Target, an Htaa domain-containing protein from Actinomycetes: MNKWTLRTAAVASVAAVALTGLTTPSYAQTSATSAQQSTARTTATVTVPYISRTRIDGVWTAIEGYTRDYTVTAPATASPNSVFRVKFDSAPIFAVPAHNEKLTDLRIAYRVSGNVTILGYRLKGGSNLGGAHFWVQRNGSDLIVRSNATFQGGVEFDAPDLVVKVRAGASGAVTTSPGGSSFADPAFYWYRKHAVNGQWDPFENYVDPASPVTFTTTTIG

Starting design, a minibinder of 63 residues: MITIRIPMEVDPEDSYLVMSFLAKKLRKLRKKYPGYEITARIGYSYSYKTGKNRYNIVIVIKR

Modelled complex:
């Protein structure tokens, strides 16, 4: 519609499912629910467009064209009742220093849906975190990676990856997607000190429900 | 209802100027129109022809 959205810093990409060749597990240890998955793993690199807003000098201001990239890894298939892992890897964060002196209260929401039980989750990796503490808040099917640390505008950092251990149900599928549902329950969020006026205001983002995003689909059976 | 449209084009390193202008403009408008609902939106694109960032700022004042 608007020609100004024709070019962004990131080109919008269609979600891609990458299947790798077959490999055979070499171990003799027997799994109680399934053999160790050694076949194709799906790695999807997806650009997520958001409905976005911030507040500038008391005025709610929509930000058009904001996107973030995610690389999500899960198996393409799972046996009924088997256990597998999903890894969510959000792109590094660079808060534009012209807009953001610094940010805190970072939130990145992920969702695991379908015929699935979440057994556990952990954070791993990241870069340039300066000893920042990160934790996971569970909200139903959503897992929200959070930190109350302060990060400086203009300094790139990479939040830890979220690794989720799940059990597939008897049939159907397990899907992964961005979490959140609204400005009040965002998919991606930070609270920032504005670089020009010094005011603290939220940056709130969610995925348009009319244009949902799926990272991966694991077919059960 | 008052709609203010402000197109701006700057070199990428000068985006601070756009943000500074917008913050100052919004502060002035809030003072000039007390009790009004003021909202804004920002569209952004890059021009290959000029090598510059383009901003389309729309401010709506109503009530």
């Amino acid at each position: 519609m608007n020609k100004w959205t024709l070019r962004t810093a990131a080109v919008a990409s269609v979600a891609a499912v990458a299947l790798t060749g077959l490999t055979t597990p070499s171990y003799a240890q027997t799994s109680a629910t399934s053999a160790q998955q050694s076949t194709a793993r799906t790695t999807a690199t997806v650009t997520v467009p958001y409905i976005s807003r911030t507040r500038i000098d008391g005025v709610w201001t929509a930000i058009e064209g904001y996107t973030r990239d995610y690389t999500v890894t899960a198996p393409a298939t799972a046996s009924p009742n088997s256990v597998f892992r999903v890894k969510f890897d959000s792109a590094p964060i660079f808060a534009v220093p012209a807009h953001n002196e610094k940010l805190t209260d970072l939130r990145i929401a992920y969702r695991v849906s379908g015929n699935v039980t979440i057994l556990g989750y952990r954070l791993k990796g990241g870069s340039n975190l300066g000893g920042a503490h990160f934790w996971v808040q569970r909200n139903g099917s959503d897992l929200i990676v959070r930190s109350n640390a302060t990060f400086q505008g203009g300094v790139e950092f990479d939040a830890p990856d979220l690794v989720v251990k799940v059990r597939a149900g008897a049939s159907g599928a397990v899907t992964t997607s961005p979490g959140g549902s609204s400005f009040a329950d965002p998919a991606f969020y930070w609270y920032r000190k504005h670089a020009v006026n010094g005011q603290w205001d939220p940056f709130e983002n969610y995925v348009d429900p009319a244009s949902p995003v799926t990272f991966t689909t694991t077919t059960i059976g | 209802m008052i709609t203010i449209r402000i197109p701006m084009e700057v070199d990428p390193e000068d985006s601070y100027l756009v943000m500074s202008f917008l913050a100052k403009k919004l502060r002035k408008l809030r003072k000039k129109y007390p009790g009004y609902e003021i909202t804004a939106r920002i569209g952004y694109s890059y021009s290959y022809k000029t090598g510059k960032n383009r901003y389309n700022i729309v401010i709506v004042i109503k009530r």

The site comprised a stretch of the target from Ile56 to Glu64, mostly strand, together with loops around His99 and Val196. The binder's second strand paired with the target through backbone hydrogen bonds from binder Ala40 and Ile42 to target Trp60, Ala62 and Glu64. The binder's helix lay across the loops and reached target Ile56, Asp57 and Val59. All structures and outcomes described here were computed, and none was measured in the laboratory. Each substitution was made on the working design, meaning the best one so far, which at first was the starting design.

The first design carried L26M, at a helix position where leucine rested against target Ile56 and Val59. Predicted binding was much weaker. No reliable bound arrangement emerged, so the contacts of the methionine could not be read. Because both side chains are hydrophobic, the result suggested that this patch depended on the compact, branched shape of leucine as well as its nonpolar character.

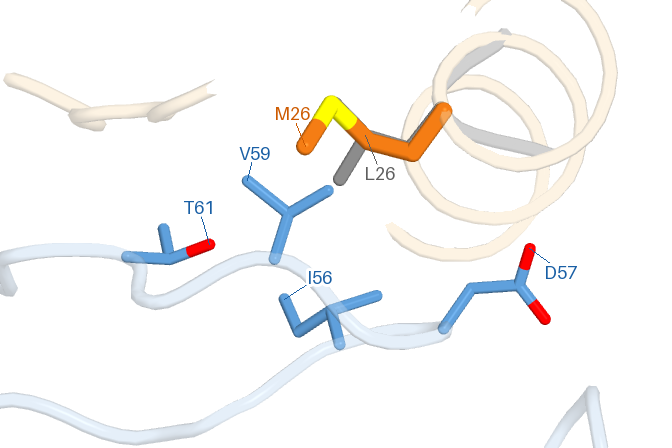
The L26M substitution laid onto the earlier design's pose, with the old side chain in gray, the new one in orange and target Ile56, Asp57, Val59 and Thr61 in blue. The close-ups each come from a single predicted structure, whose polar contacts are dashed; the description keeps to bonds found in a majority of the models.

R27K altered the neighbouring helix residue, an arginine that lay against target Asp57 and formed a salt bridge and a backbone hydrogen bond with it. Predicted binding was essentially unchanged, and the substitution was not kept. Lys27 still touched Asp57 but made neither polar interaction, which implied that those bonds contributed little from this position.

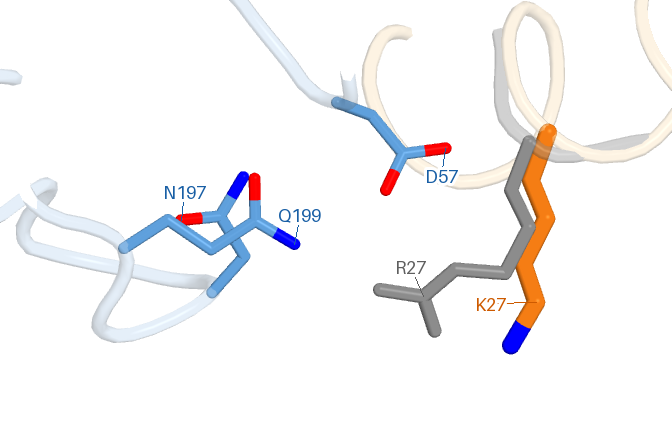
The R27K substitution beside target Asp57, Asn197 and Gln199.

In L22W, tryptophan replaced a helix leucine that only grazed target Ile56. This design had weaker predicted binding and could not be placed on the target with confidence. A larger side chain can turn a marginal contact into a full one, but here the indole ring may have needed more room than was available.

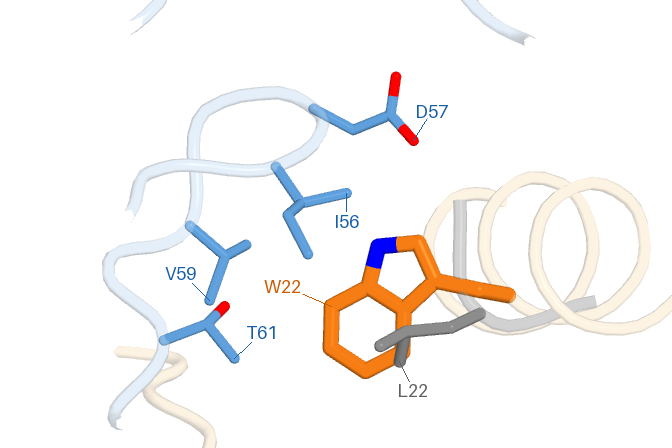
The L22W substitution with target Ile56, Asp57, Val59 and Thr61.

R30Y changed a helix arginine that formed a salt bridge with target Asp57, hydrogen-bonded to its backbone and leaned on both Asp57 and Val59. Predicted binding became far weaker, and the complex had no dependable geometry. Tyrosine is uncharged and carries a rigid ring, so it probably could not reproduce the pairing of a flexible, positive side chain with the acidic loop.

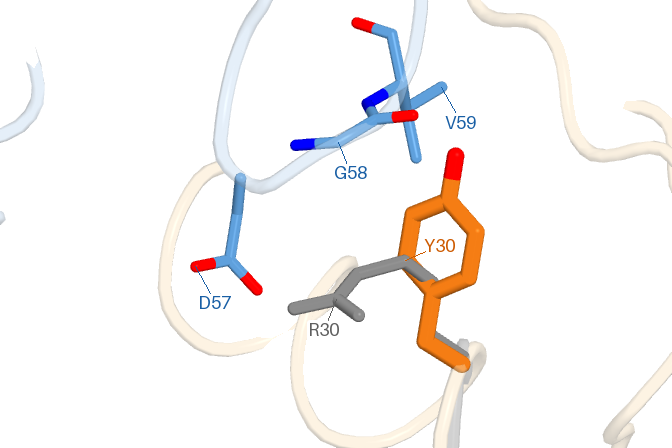
The R30Y substitution laid onto the earlier design's pose, near target Asp57, Gly58 and Val59.

On the binder's second strand, I38R put arginine in place of an isoleucine in contact with target Val59. The result was much weaker predicted binding, with no trustworthy model of the new contacts. Binder Ile38 and Leu26 had both covered Val59, and a long, charged side chain was presumably a poor fit for that small hydrophobic cluster.

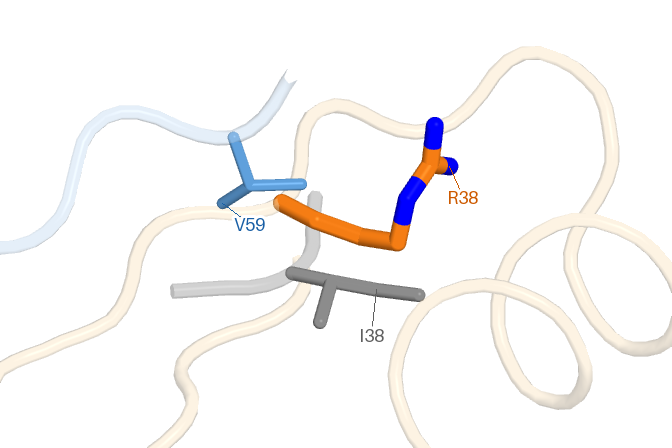
The I38R substitution next to target Val59.

L26H returned to the helix leucine seated on target Ile56 and Val59. Predicted binding was far weaker than for the working design, and the position of the binder was left uncertain. A flat, polar imidazole is an unlikely partner for two aliphatic side chains. Together with the methionine result, this pointed to a need for both hydrophobicity and a leucine-like shape.

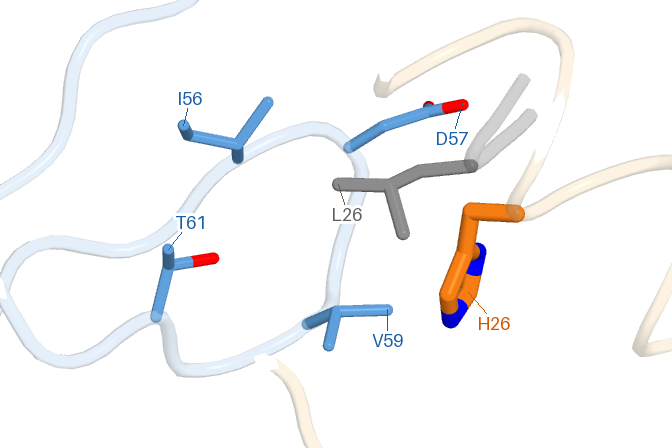
The L26H substitution among target Ile56, Asp57, Val59 and Thr61.

R54K exchanged one basic residue for another on the binder's third strand, where the arginine had no persistent contact with the target. Predicted binding stayed about the same, and the working design retained arginine. The lysine also found no regular partner, as might be expected of a conservative substitution outside the interface.

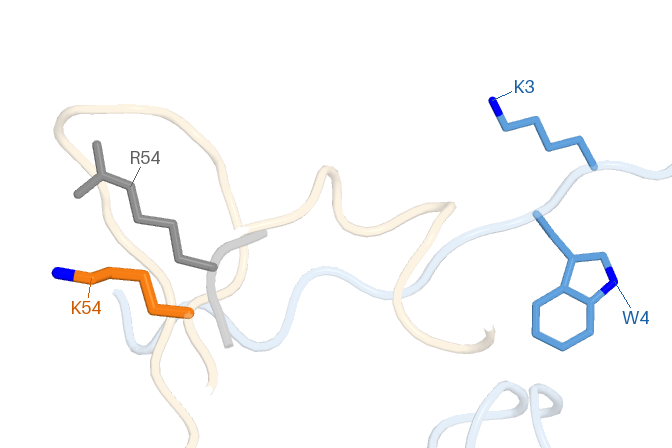
The R54K substitution, shown with target Lys3 and Trp4.

With R30H, histidine replaced the helix arginine that bonded to target Asp57 and touched Val59. This design was predicted to bind much more weakly, and it yielded no well-defined complex. Histidine is shorter than arginine and mostly neutral at physiological pH. Like tyrosine, it probably lacked the combination of charge and flexible reach needed to engage Asp57.

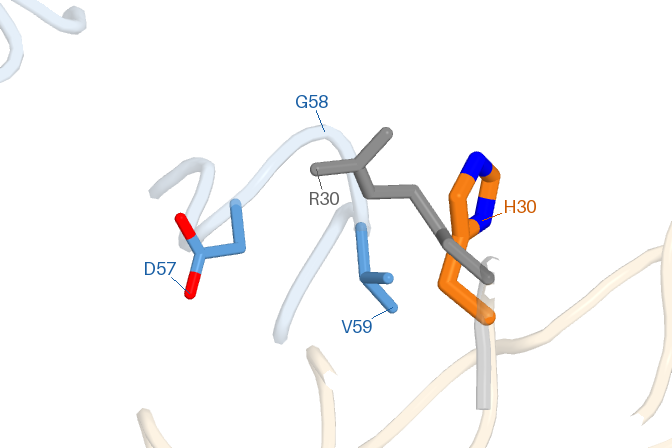
The R30H substitution with target Asp57, Gly58 and Val59.

G43K added a side chain to the binder's second strand, at a glycine that made only glancing contact with target Glu64. Predicted binding was stronger, and this became the working design. Lys43 lay against Glu64, although no salt bridge was seen between them. The gain may have come from added contact and a positive charge near the acid, and possibly from a steadier strand, since glycine tends to destabilize sheets.

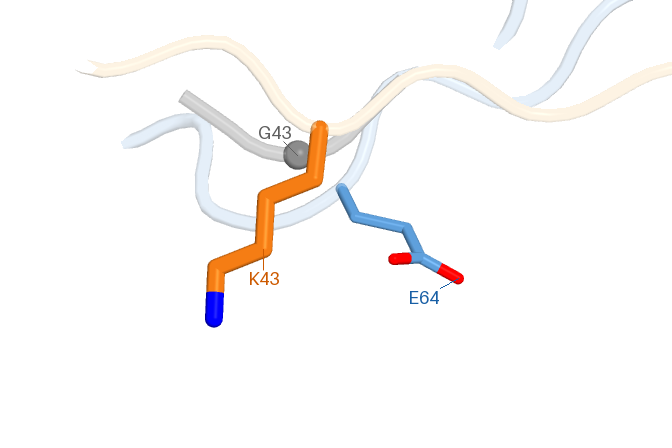
The G43K substitution beside target Glu64.

With Lys43 in place, S20Q lengthened a helix serine that, in this working design, just brushed target Val196. There was no appreciable change in predicted binding, so serine stayed. Gln20 made fuller contact with Val196, but resting a polar side chain on the valine apparently offered little net benefit.

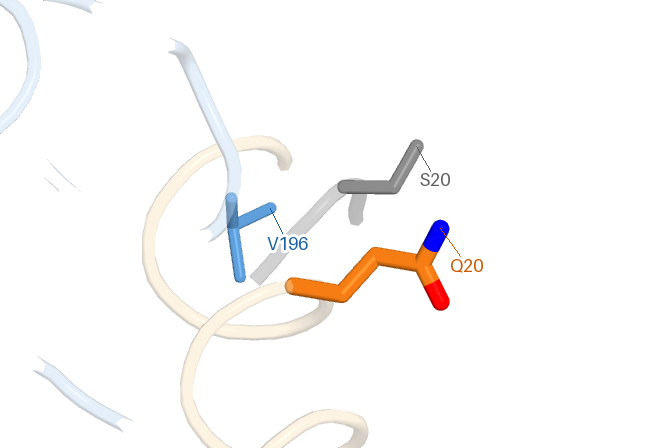
The S20Q substitution beside target Val196.

M19H replaced a helix methionine that contacted target His99 and Val196. Predicted binding weakened, and the substitution was dropped. His19 touched target Ala98 and His99 and hydrogen-bonded to the latter, while binder Ala23 gained contact with Val196. However, position 19 no longer reached Val196, and binder Tyr55 lost its own hydrogen bond to His99. One hydrogen bond had thus been traded for another, and the loss of methionine's nonpolar packing may have tipped the balance.

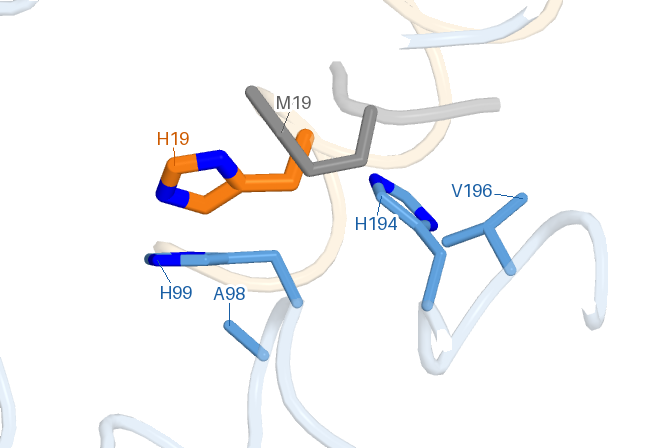
The M19H substitution with target Ala98, His99, His194 and Val196.

One helical turn further along, A23H enlarged an alanine that lay at the very edge of contact with target Asp57 and Asn197. Predicted binding was much stronger, and the G43K/A23H combination became the working design. His23 fitted against target Ile56, His194 and Val196 and formed hydrogen bonds with His194 and Asn197. Elsewhere on the helix, binder Tyr16 gained packing against target Val196, Leu22 against Ile56, and Arg30 against Asp57. The imidazole seemed to fill a space that alanine had left open, finding partners for its polar atoms and helping the helix to sit more snugly.

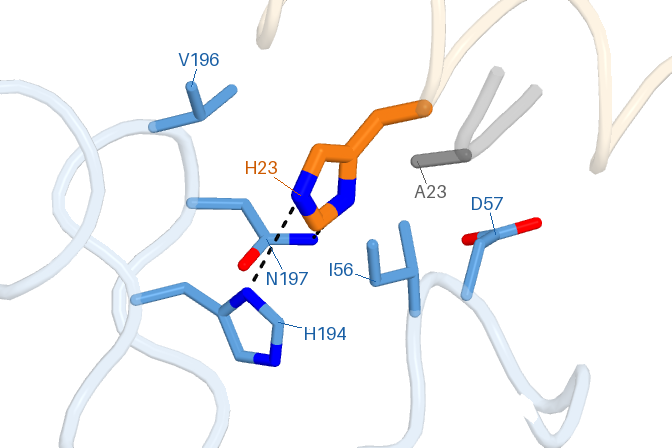
The A23H substitution among target Ile56, Asp57, His194, Val196 and Asn197.

R30K put lysine in place of the helix arginine that paired with target Asp57 and rested on Val59. Predicted binding was comparable to that of the working design, which kept its arginine. Lys30 preserved the salt bridge, the packing against Asp57 and the hydrogen bond to its backbone, although the Val59 contact was lost and the binder shifted on the target. Set against tyrosine and histidine, lysine suggested that the essential feature was a positive charge on a long, flexible side chain.

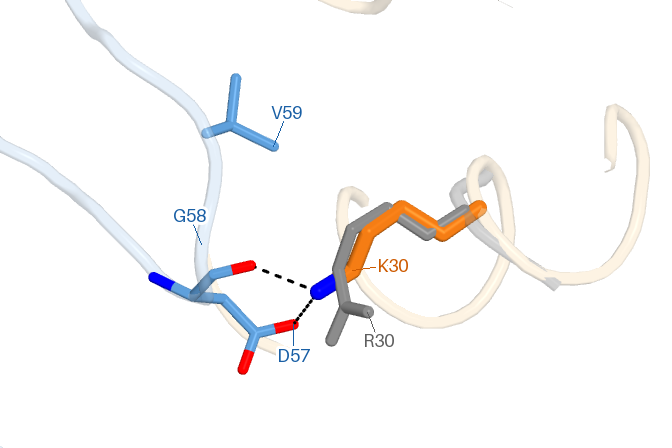
The R30K substitution near target Asp57, Gly58 and Val59.

A40Y fell within the paired strand, where alanine touched target Thr61 and exchanged backbone hydrogen bonds with Trp60 and Ala62. Much weaker predicted binding followed, and no convincing placement of the binder was obtained. Strand pairing holds two backbones at a fixed distance, so a bulky ring pointing into the interface may have prevented them from closing together.

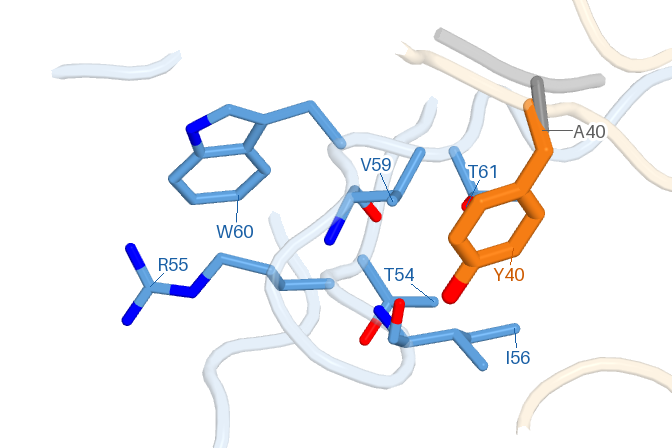
The A40Y substitution laid onto the earlier design's pose, with target Thr54, Arg55, Ile56, Val59, Trp60 and Thr61.

E13D shortened an acidic residue early in the helix that had no lasting contact with the target. It left predicted binding about where it had been and was not carried forward. Asp13 likewise did not engage the target. Binder Arg27 gained contact with target Asp57, but this distant adjustment had no evident effect.

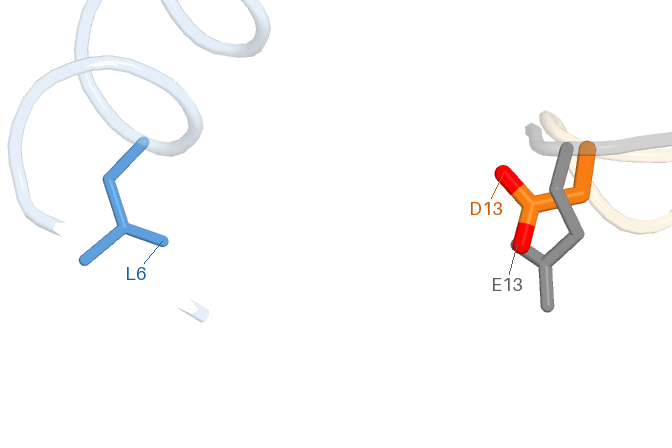
The E13D substitution, shown with target Leu6.

The best design overall was G43K/A23H, which had a confidently modelled interface and much stronger predicted binding than the starting design.

Its sequence was: MITIRIPMEVDPEDSYLVMSFLHKKLRKLRKKYPGYEITARIKYSYSYKTGKNRYNIVIVIKR

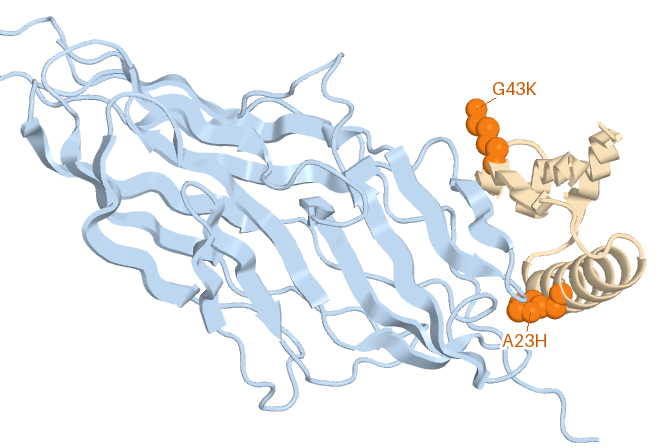
The whole final complex, with the target in pale blue, the binder in pale orange and the G43K/A23H side chains as orange spheres.

Taken together, the predictions favored a binder that paired one strand with the target from Trp60 to Glu64 and laid a helix over the adjoining surface. On the strand, binder Ala40 and Ile42 supplied the backbone hydrogen bonds, and the small alanine was strongly preferred to tyrosine at position 40. Lysine was preferred to glycine at position 43, where it joined binder Arg41 beside target Glu64. The hydrophobic patch at target Ile56 and Val59 was best served by branched aliphatic residues, binder Leu26 and Ile38.

On the helix, the largest predicted gain came from histidine at position 23, which combined packing with hydrogen bonds to target His194 and Asn197. The predictions also favored arginine or lysine at position 30, facing target Asp57, and methionine over histidine at position 19, facing target His99. They disfavored aromatic rings at positions 22, 30 and 40, arginine at position 38, and both replacements tried for Leu26, even the nonpolar methionine. The modest substitutions tried at binder positions 13, 20, 27 and 54 were tolerated but brought no predicted advantage.